Changes to a minibinder against CcmA

The target is CcmA from Bacteroidales, an integral membrane protein involved in cell shape determination.

Target sequence: MLGKKKNEDYSAKAVKVSADGLTTIAQGTIVTGTVTVEGNLRLDGTVDGNISCKGKVVIGPQGKIKGDITCDAAVLHGMLQGDIHVTEELIMKSGCIMNGDVYTCKLEIESKARFNGTCNTTEKSMPVEGKAALSGKHAQEG

Starting binder sequence: GKLNIEIGGEPYSASSSKELREILKDYKNIKIQNEDKDGQDYHILRFRKSPSDPERVLRVYEDKNGDQVAEEQ

Predicted complex (target, then binder):
């Protein structure tokens, strides 16, 4: 069971990038330092440091992060102490504890989630079409 | 950019979530904190359009029927 899943995905071109890949940090695992994941991350253990994930991060109920997270989307059931930058959406599930600032396009907070910090809109790239910027109105507001 | 914030996240509380989104859609920075008072959890939302504007404060909680309520302070 283990080998066939691992072999199939990673033997194809997993060493380059696998957006399908899932990294799991199991309960009881402690990582100190930077965690860089090209695919998706399921965290049920503890990370003291930063997480850079190209895909989706799910922090399970036992998961604990002390540091900053950058990812495409996130679901938080556990604890985050630090800032999180999410290009699409962050969902804070009931029972989670979030202390720090959130940078996202969409934030969903369930009623029993605990959040203390600021939610900041990320405008990844508002297409500033040259036509509006060319007329000088843009420079005036700047 | 508009910020889409939903508290509660349930479909049948969507009208109060839609109202909250509509209030918050034009604000870039929303400070959120939990307040626990008399055994009830509240989300306190603080926001303003610019540093020179007065801060607006919303208290969001579930009433006894489980309905989401947002009250401006």
């Amino acid at each position: 069971m283990l080998g066939k899943k691992k072999n199939e995905d990673y033997s194809a071109k997993a060493v380059k990038v696998s957006a399908d890949g899932l990294t799991t940090i199991a309960q009881g695992t402690i990582v100190t330092g930077t965690v860089t994941v090209e695919g998706n991350l399921r965290l049920d253990g503890t990370v003291d440091g930063n997480i850079s994930c190209k895909g989706k991060v799910v922090i399970g109920p036992q998961g604990k992060i002390k540091g900053d997270i950058t990812c495409d989307a996130a679901v938080l059931h556990g604890m985050l102490q630090g800032d999180i930058h999410v290009t699409e959406e962050l969902i804070m599930k009931s029972g989670c504890i979030m202390n720090g600032d959130v940078y996202t396009c969409k934030l969903e907070i369930e009623s029993k989630a605990r959040f203390n910090g600021t939610c900041n809109t990320t405008e990844k790239s508002m297409p500033v079409e040259g036509k509006a910027a060319l007329s000088g109105k843009h420079a005036q507001e700047g | 950019g508009k910020l889409n914030i939903e508290i509660g996240g349930e479909p049948y509380s969507a009208s109060s979530s839609k109202e909250l989104r509509e209030i918050l859609k034009d604000y870039k920075n929303i400070k959120i904190q939990n307040e626990d008072k008399d055994g009830q959890d509240y989300h306190i939302l603080r926001f303003r359009k610019s540093p020179s504007d007065p801060e607006r404060v919303l208290r969001v909680y579930e009433d006894k029927n489980g309905d989401q309520v947002a009250e401006e302070q």

All structures here are computed, as is every verdict on stronger, weaker or unchanged binding; nothing is measured.

1. Q: What does N34Q + D41Q, in binder strands 3 and 4, do to the starting design? A: It ranks about the same, so the start remains the running best. Q34 still lies against target R114 and hydrogen-bonds to F115 and N116. Q41 trades a salt bridge with target R114 for hydrogen bonds to the S111–A113 backbone, while binder H43 stops packing against target I109 and S111. Gains and losses may cancel.

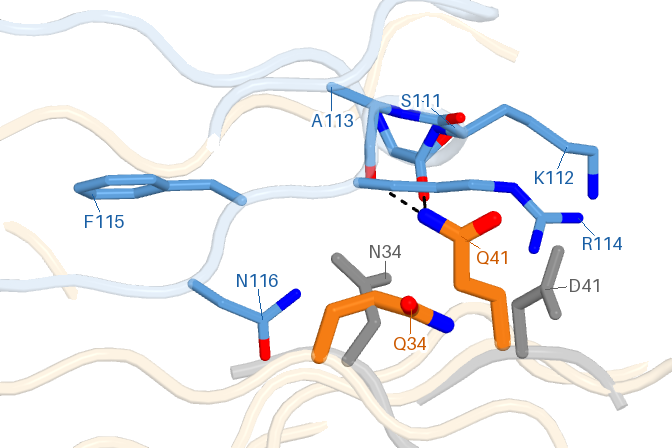
N34Q + D41Q beside target S111–N116, with old side chains gray, new ones orange and target residues blue. In every panel, a dashed line is a polar contact in that particular model; the discussion ignores those that don't recur across predictions.

2. Q: How does K31I, in binder strand 3, fare? A: Predicted affinity decreases sharply, and K31 stays. The lysine only grazes target G117 and T118, yet the isoleucine variant cannot be placed reliably. Those faint contacts do not explain so large a loss.

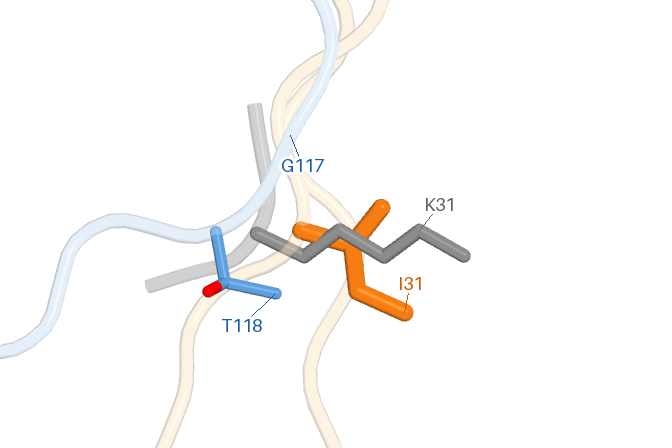
K31I beside target G117 and T118.

3. Q: What follows from N29E, in the binder loop before strand 3? A: It is predicted to impair binding and is dropped. N29 hydrogen-bonds to target N120, whereas the variant's position is uncertain. Glutamate is longer, charged and lacks the amide's hydrogen-bond donor, any of which might spoil that contact.

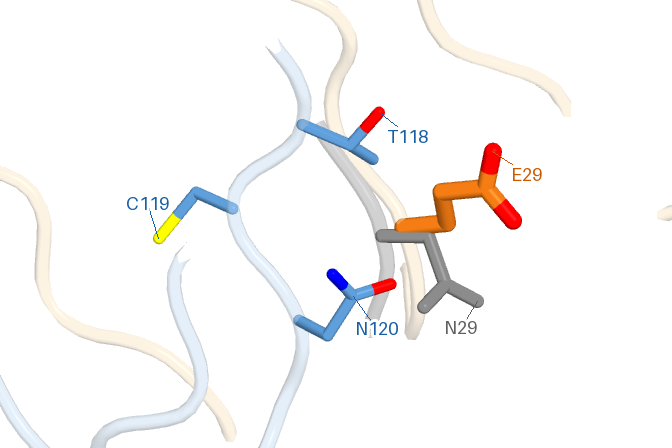
N29E beside target T118, C119 and N120.

4. Q: How does D41H, in binder strand 4, compare? A: It ranks higher and becomes the running best. In place of the salt bridge to target R114, histidine rests against K112 and R114 and hydrogen-bonds to the S111 backbone. Binder N34 loses its bond to target A113. Fitting against this target loop may be worth more than pairing charges.

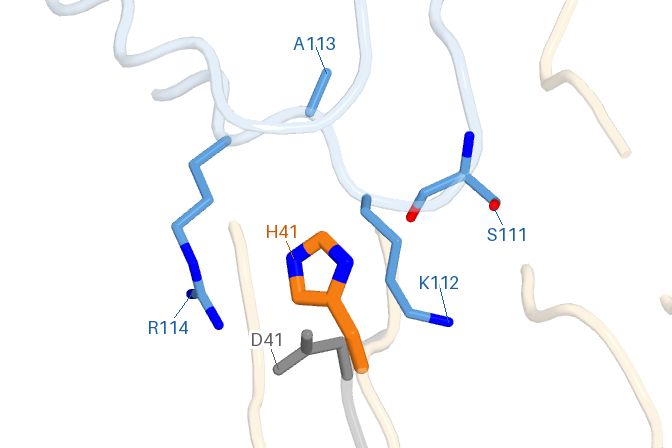
D41H beside target S111, K112, A113 and R114.

5. Q: What is the effect of K31R + N34T, both in binder strand 3? A: Predicted affinity increases, and both changes are carried forward. R31 packs against target T118, which lysine only brushed. T34 keeps the asparagine's contacts and adds a backbone-to-backbone hydrogen bond with target F115, consistent with threonine's liking for strands. Binder H41 moves its hydrogen bond from target S111 to A113, and binder E62 gains a salt bridge to K112. This trial alone cannot divide the credit.

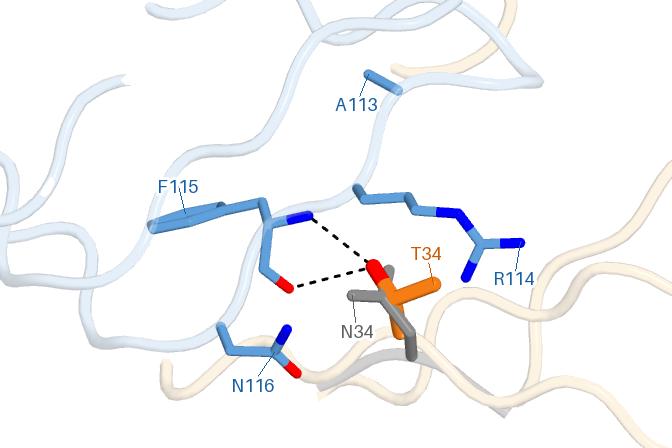
N34T beside target A113, R114, F115 and N116.

6. Q: Where does I30K + I32V + T34V, along binder strand 3, rank? A: Far lower, leaving the running best unchanged. The old residues pair through their backbones with target C119, G117 and F115, and the variant has no dependable placement. Valine removes the T34 hydroxyl and lysine brings charge to position 30, but no single change can be blamed.

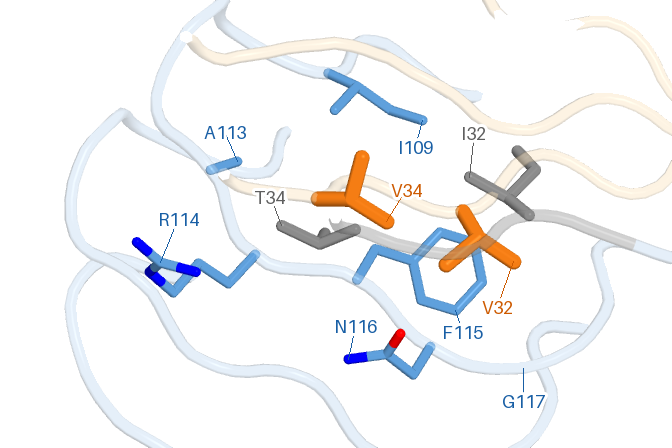
I32V + T34V, laid onto the earlier design's pose, beside target I109 and A113–G117.

7. Q: What about I30E + T34I, in the same strand? A: The pair is far inferior by the score and is discarded. I30 pairs with target C119 and T34 with F115, but the new contacts cannot be modelled with confidence. As in trial 6, a charge at 30 accompanies a nonpolar residue at 34, so either or both could be responsible.

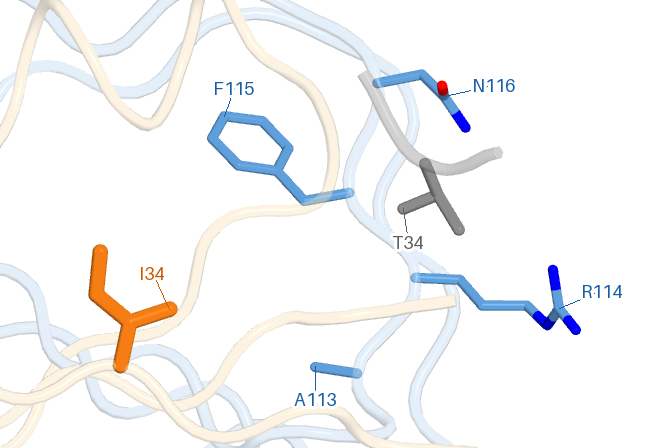
T34I, laid onto the earlier design's pose, beside target A113–N116.

8. Q: What happens with K2H + K28V + I32F, in the binder's loops and strand 3? A: Predicted affinity is about level, and none is kept. The larger F32 reaches target I109 and C119 as well as F115. V28 retains backbone pairing with target T121, and H2 loses only glancing contacts. The binder shifts, its I5 pairing with target I109 as its N4 releases C105 and K106, which may offset the extra packing.

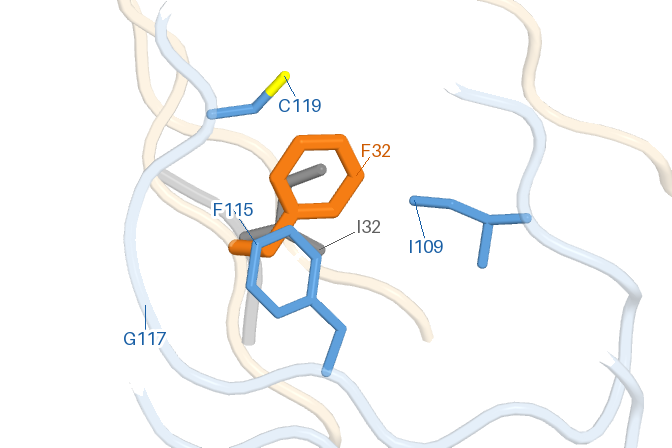
I32F beside target I109, F115, G117 and C119, with the old binder laid onto the new pose.

9. Q: How does R31K, restoring the lysine in binder strand 3, fare? A: It is comparable by the score, and R31 stays. Packing against target T118 fades to a light touch at no evident cost. This points to N34T as the main source of the gain in trial 5. Position 31 accepts either long, basic residue, unlike isoleucine.

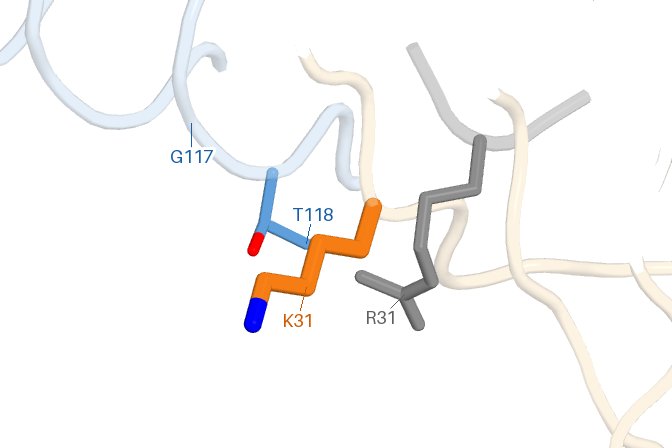
R31K beside target G117 and T118.

10. Q: What does L3Y + D36Y, in binder strands 1 and 3, do? A: It is predicted to leave binding much as it is and is not adopted. In a shifted pose, position 3 moves from target C105 and C119 to E110 and S111. Y36 gives up the salt bridge to target R114. New contacts from binder I5 and E6 to target I109 and E108 may compensate.

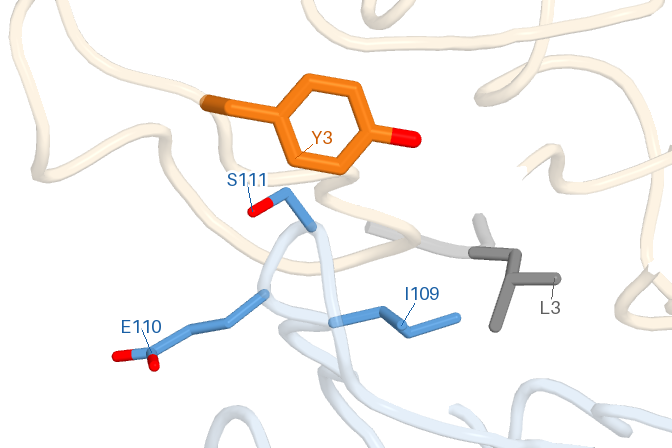
L3Y beside target I109, E110 and S111, with the old binder laid onto the new pose.

11. Q: What comes of E6R, in binder strand 1? A: The ranking hardly moves, so E6 remains. Arginine removes a negative charge near target E108 and packs against that residue, while backbone bonds to L107 and I109 persist. The position seems to contribute mainly through its backbone.

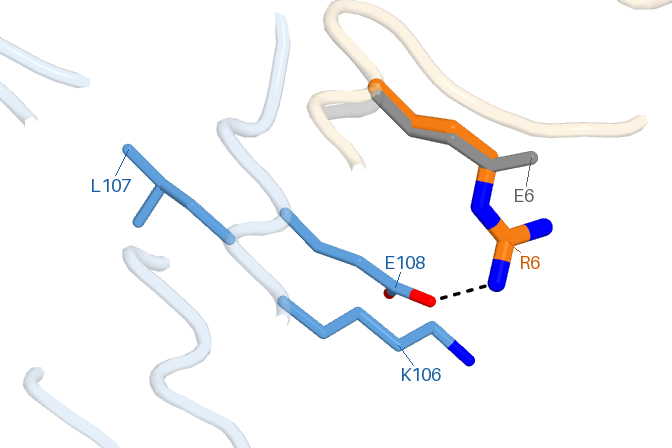
E6R beside target K106, L107 and E108.

12. Q: How does I5M + Q33F, in binder strands 1 and 3, compare? A: It ranks lower and is set aside. M5 contacts target C119 as isoleucine did, and F33, like glutamine, only skims F115 and N116. Binder Y27 gains a hydrogen bond to target T121, while binder E62 loses its salt bridge to K112. That loss may matter, but contacts at the changed positions offer no explanation.

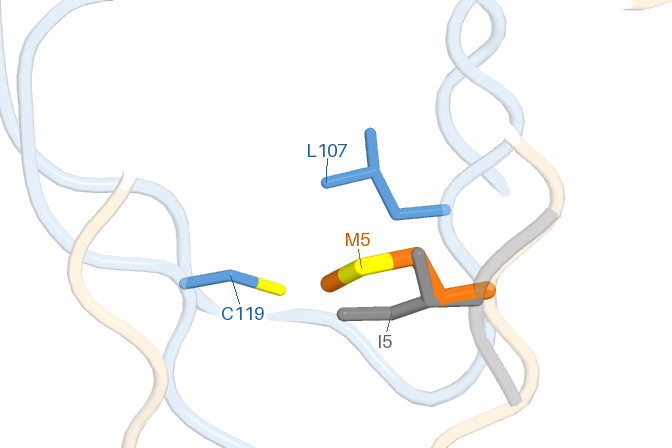
I5M beside target L107 and C119.

13. Q: What is the result of L3I + I7L + E62R, in binder strands 1 and 5? A: Predicted affinity decreases, and the running best stands. I3 loosens the packing against target C105 and C119, while L7 still meets I109. R62 lies against target S111 but cannot form the glutamate's salt bridge with K112. Either loss could contribute.

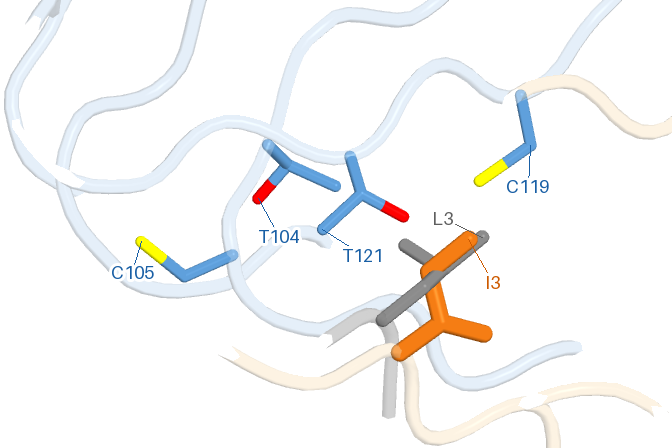
L3I beside target T104, C105, C119 and T121.

14. Q: How does L3W + T34N + H41E, in binder strands 1, 3 and 4, fare? A: It is predicted to impair binding greatly and is rejected. Bulky W3 loses the leucine's hold on target C105 and C119, though N34 keeps the threonine's contacts. E41 exchanges the histidine's packing and its bond to target A113 for a salt bridge with R114, while binder D36 loses its own. The acids may compete for R114, but the changes are not separated.

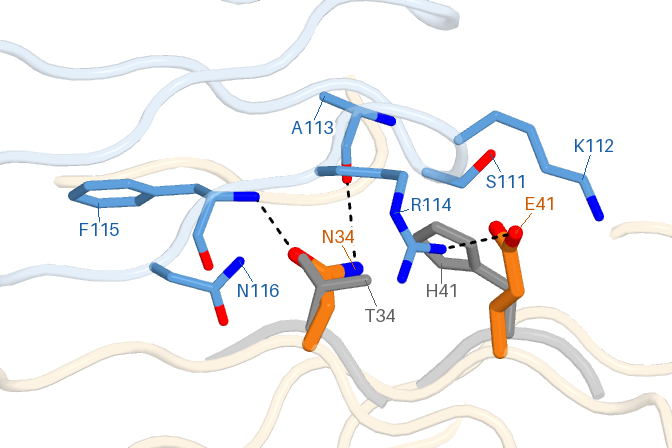
T34N + H41E beside target S111–N116.

15. Q: What follows from G8Q + Y12N + I32S, in a binder loop and strands 2 and 3? A: It roughly ties with the running best, which is retained. Q8 adds hydrogen bonds to target E108 and S111, while N12 loses the tyrosine's bond to S111. S32 preserves the contacts with target F115 and G117 and adds a bond to the F115 backbone, as binder T34 loses its backbone pairing there. These exchanges appear to balance.

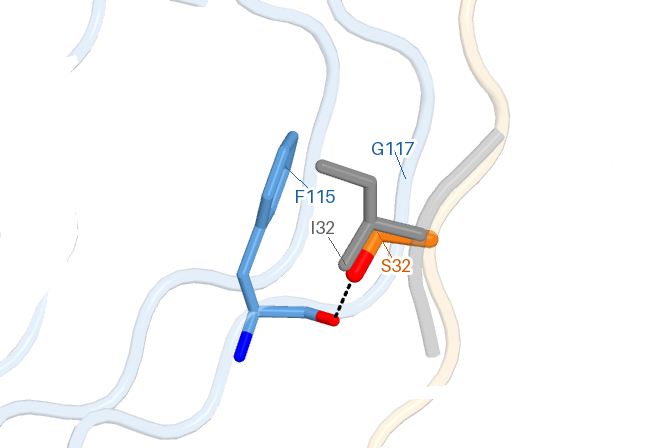
I32S beside target F115 and G117, with the old binder laid onto the new pose.

16. Q: What does S17F + R21L + H41R, in binder helix 1 and strand 4, do? A: It is superior by the score and becomes the running best. Where S17 and R21 made no lasting contact, F17 and L21 meet the hydrophobic target residues I109 and L107. The pose shifts: binder K18 and E22 form salt bridges with target E89 and K106, while binder L3 and N4 lose contacts. R41 still packs against target K112 and now bonds to its backbone, despite the like charge of nearby R114. Engaging the helix plausibly helps, though no change is tested alone.

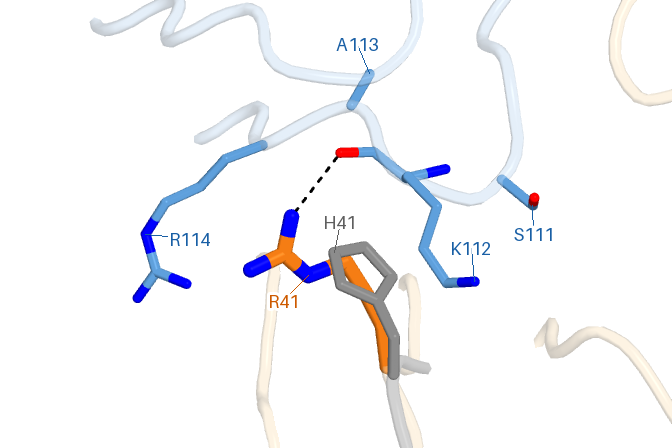
H41R beside target S111, K112, A113 and R114.

17. Q: What happens with E22Q + I32R, in binder helix 1 and strand 3? A: Predicted affinity decreases steeply, and neither change is kept. No trustworthy pose emerges. Neutral glutamine cannot keep the salt bridge to target K106, and a long, charged arginine may fit poorly beside target F115, where phenylalanine and serine were tolerated. Either could account for the drop.

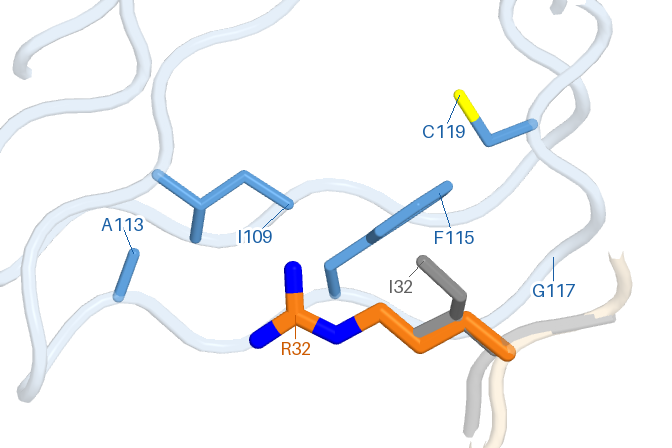
I32R beside target I109, A113, F115, G117 and C119.

The overall best is the design from trial 16, S17F + R21L + K31R + N34T + D41R relative to the start. It ranks far higher than the start, and its interface is predicted with confidence.

Final binder sequence: GKLNIEIGGEPYSASSFKELLEILKDYKNIRIQTEDKDGQRYHILRFRKSPSDPERVLRVYEDKNGDQVAEEQ

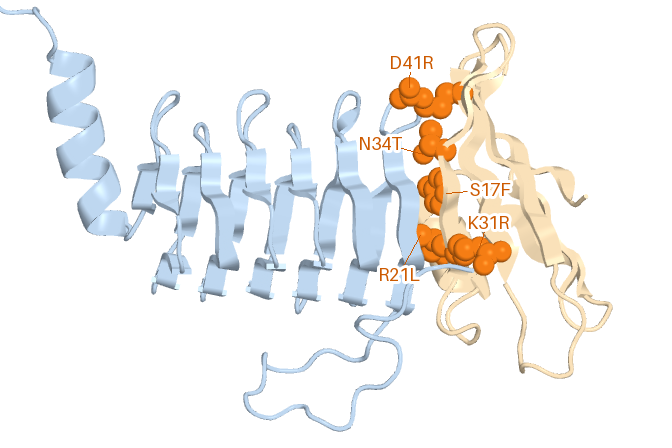
The whole final complex, with the target pale blue, the binder pale orange and side chains that differ from the start as orange spheres.

The predictions favor a binder whose strand 3 pairs, through the backbone of positions 30, 32 and 34, with target C119, G117 and F115. They support isoleucine at 30, lysine or arginine at 31, an uncharged residue at 32 and threonine at 34, with asparagine at 29 beside target N120. At the target's S111–A113 loop, they favor histidine or, alongside the helix changes, arginine at binder position 41, each able to pack and bond to the backbone. Binder H43 and E62 also contact that loop, and D36 pairs with target R114. On the binder helix, the favored combination sets hydrophobic F17 and L21 against target I109 and L107, with K18 opposite target E89 and E108, and E22 opposite K106.

The predictions argue against N29E and K31I individually. With less certainty, because the changes come in groups, they also disfavor a charge at binder position 30, arginine at 32, nonpolar residues at 34, glutamate at 41 and loss of the acid at 22 or 62.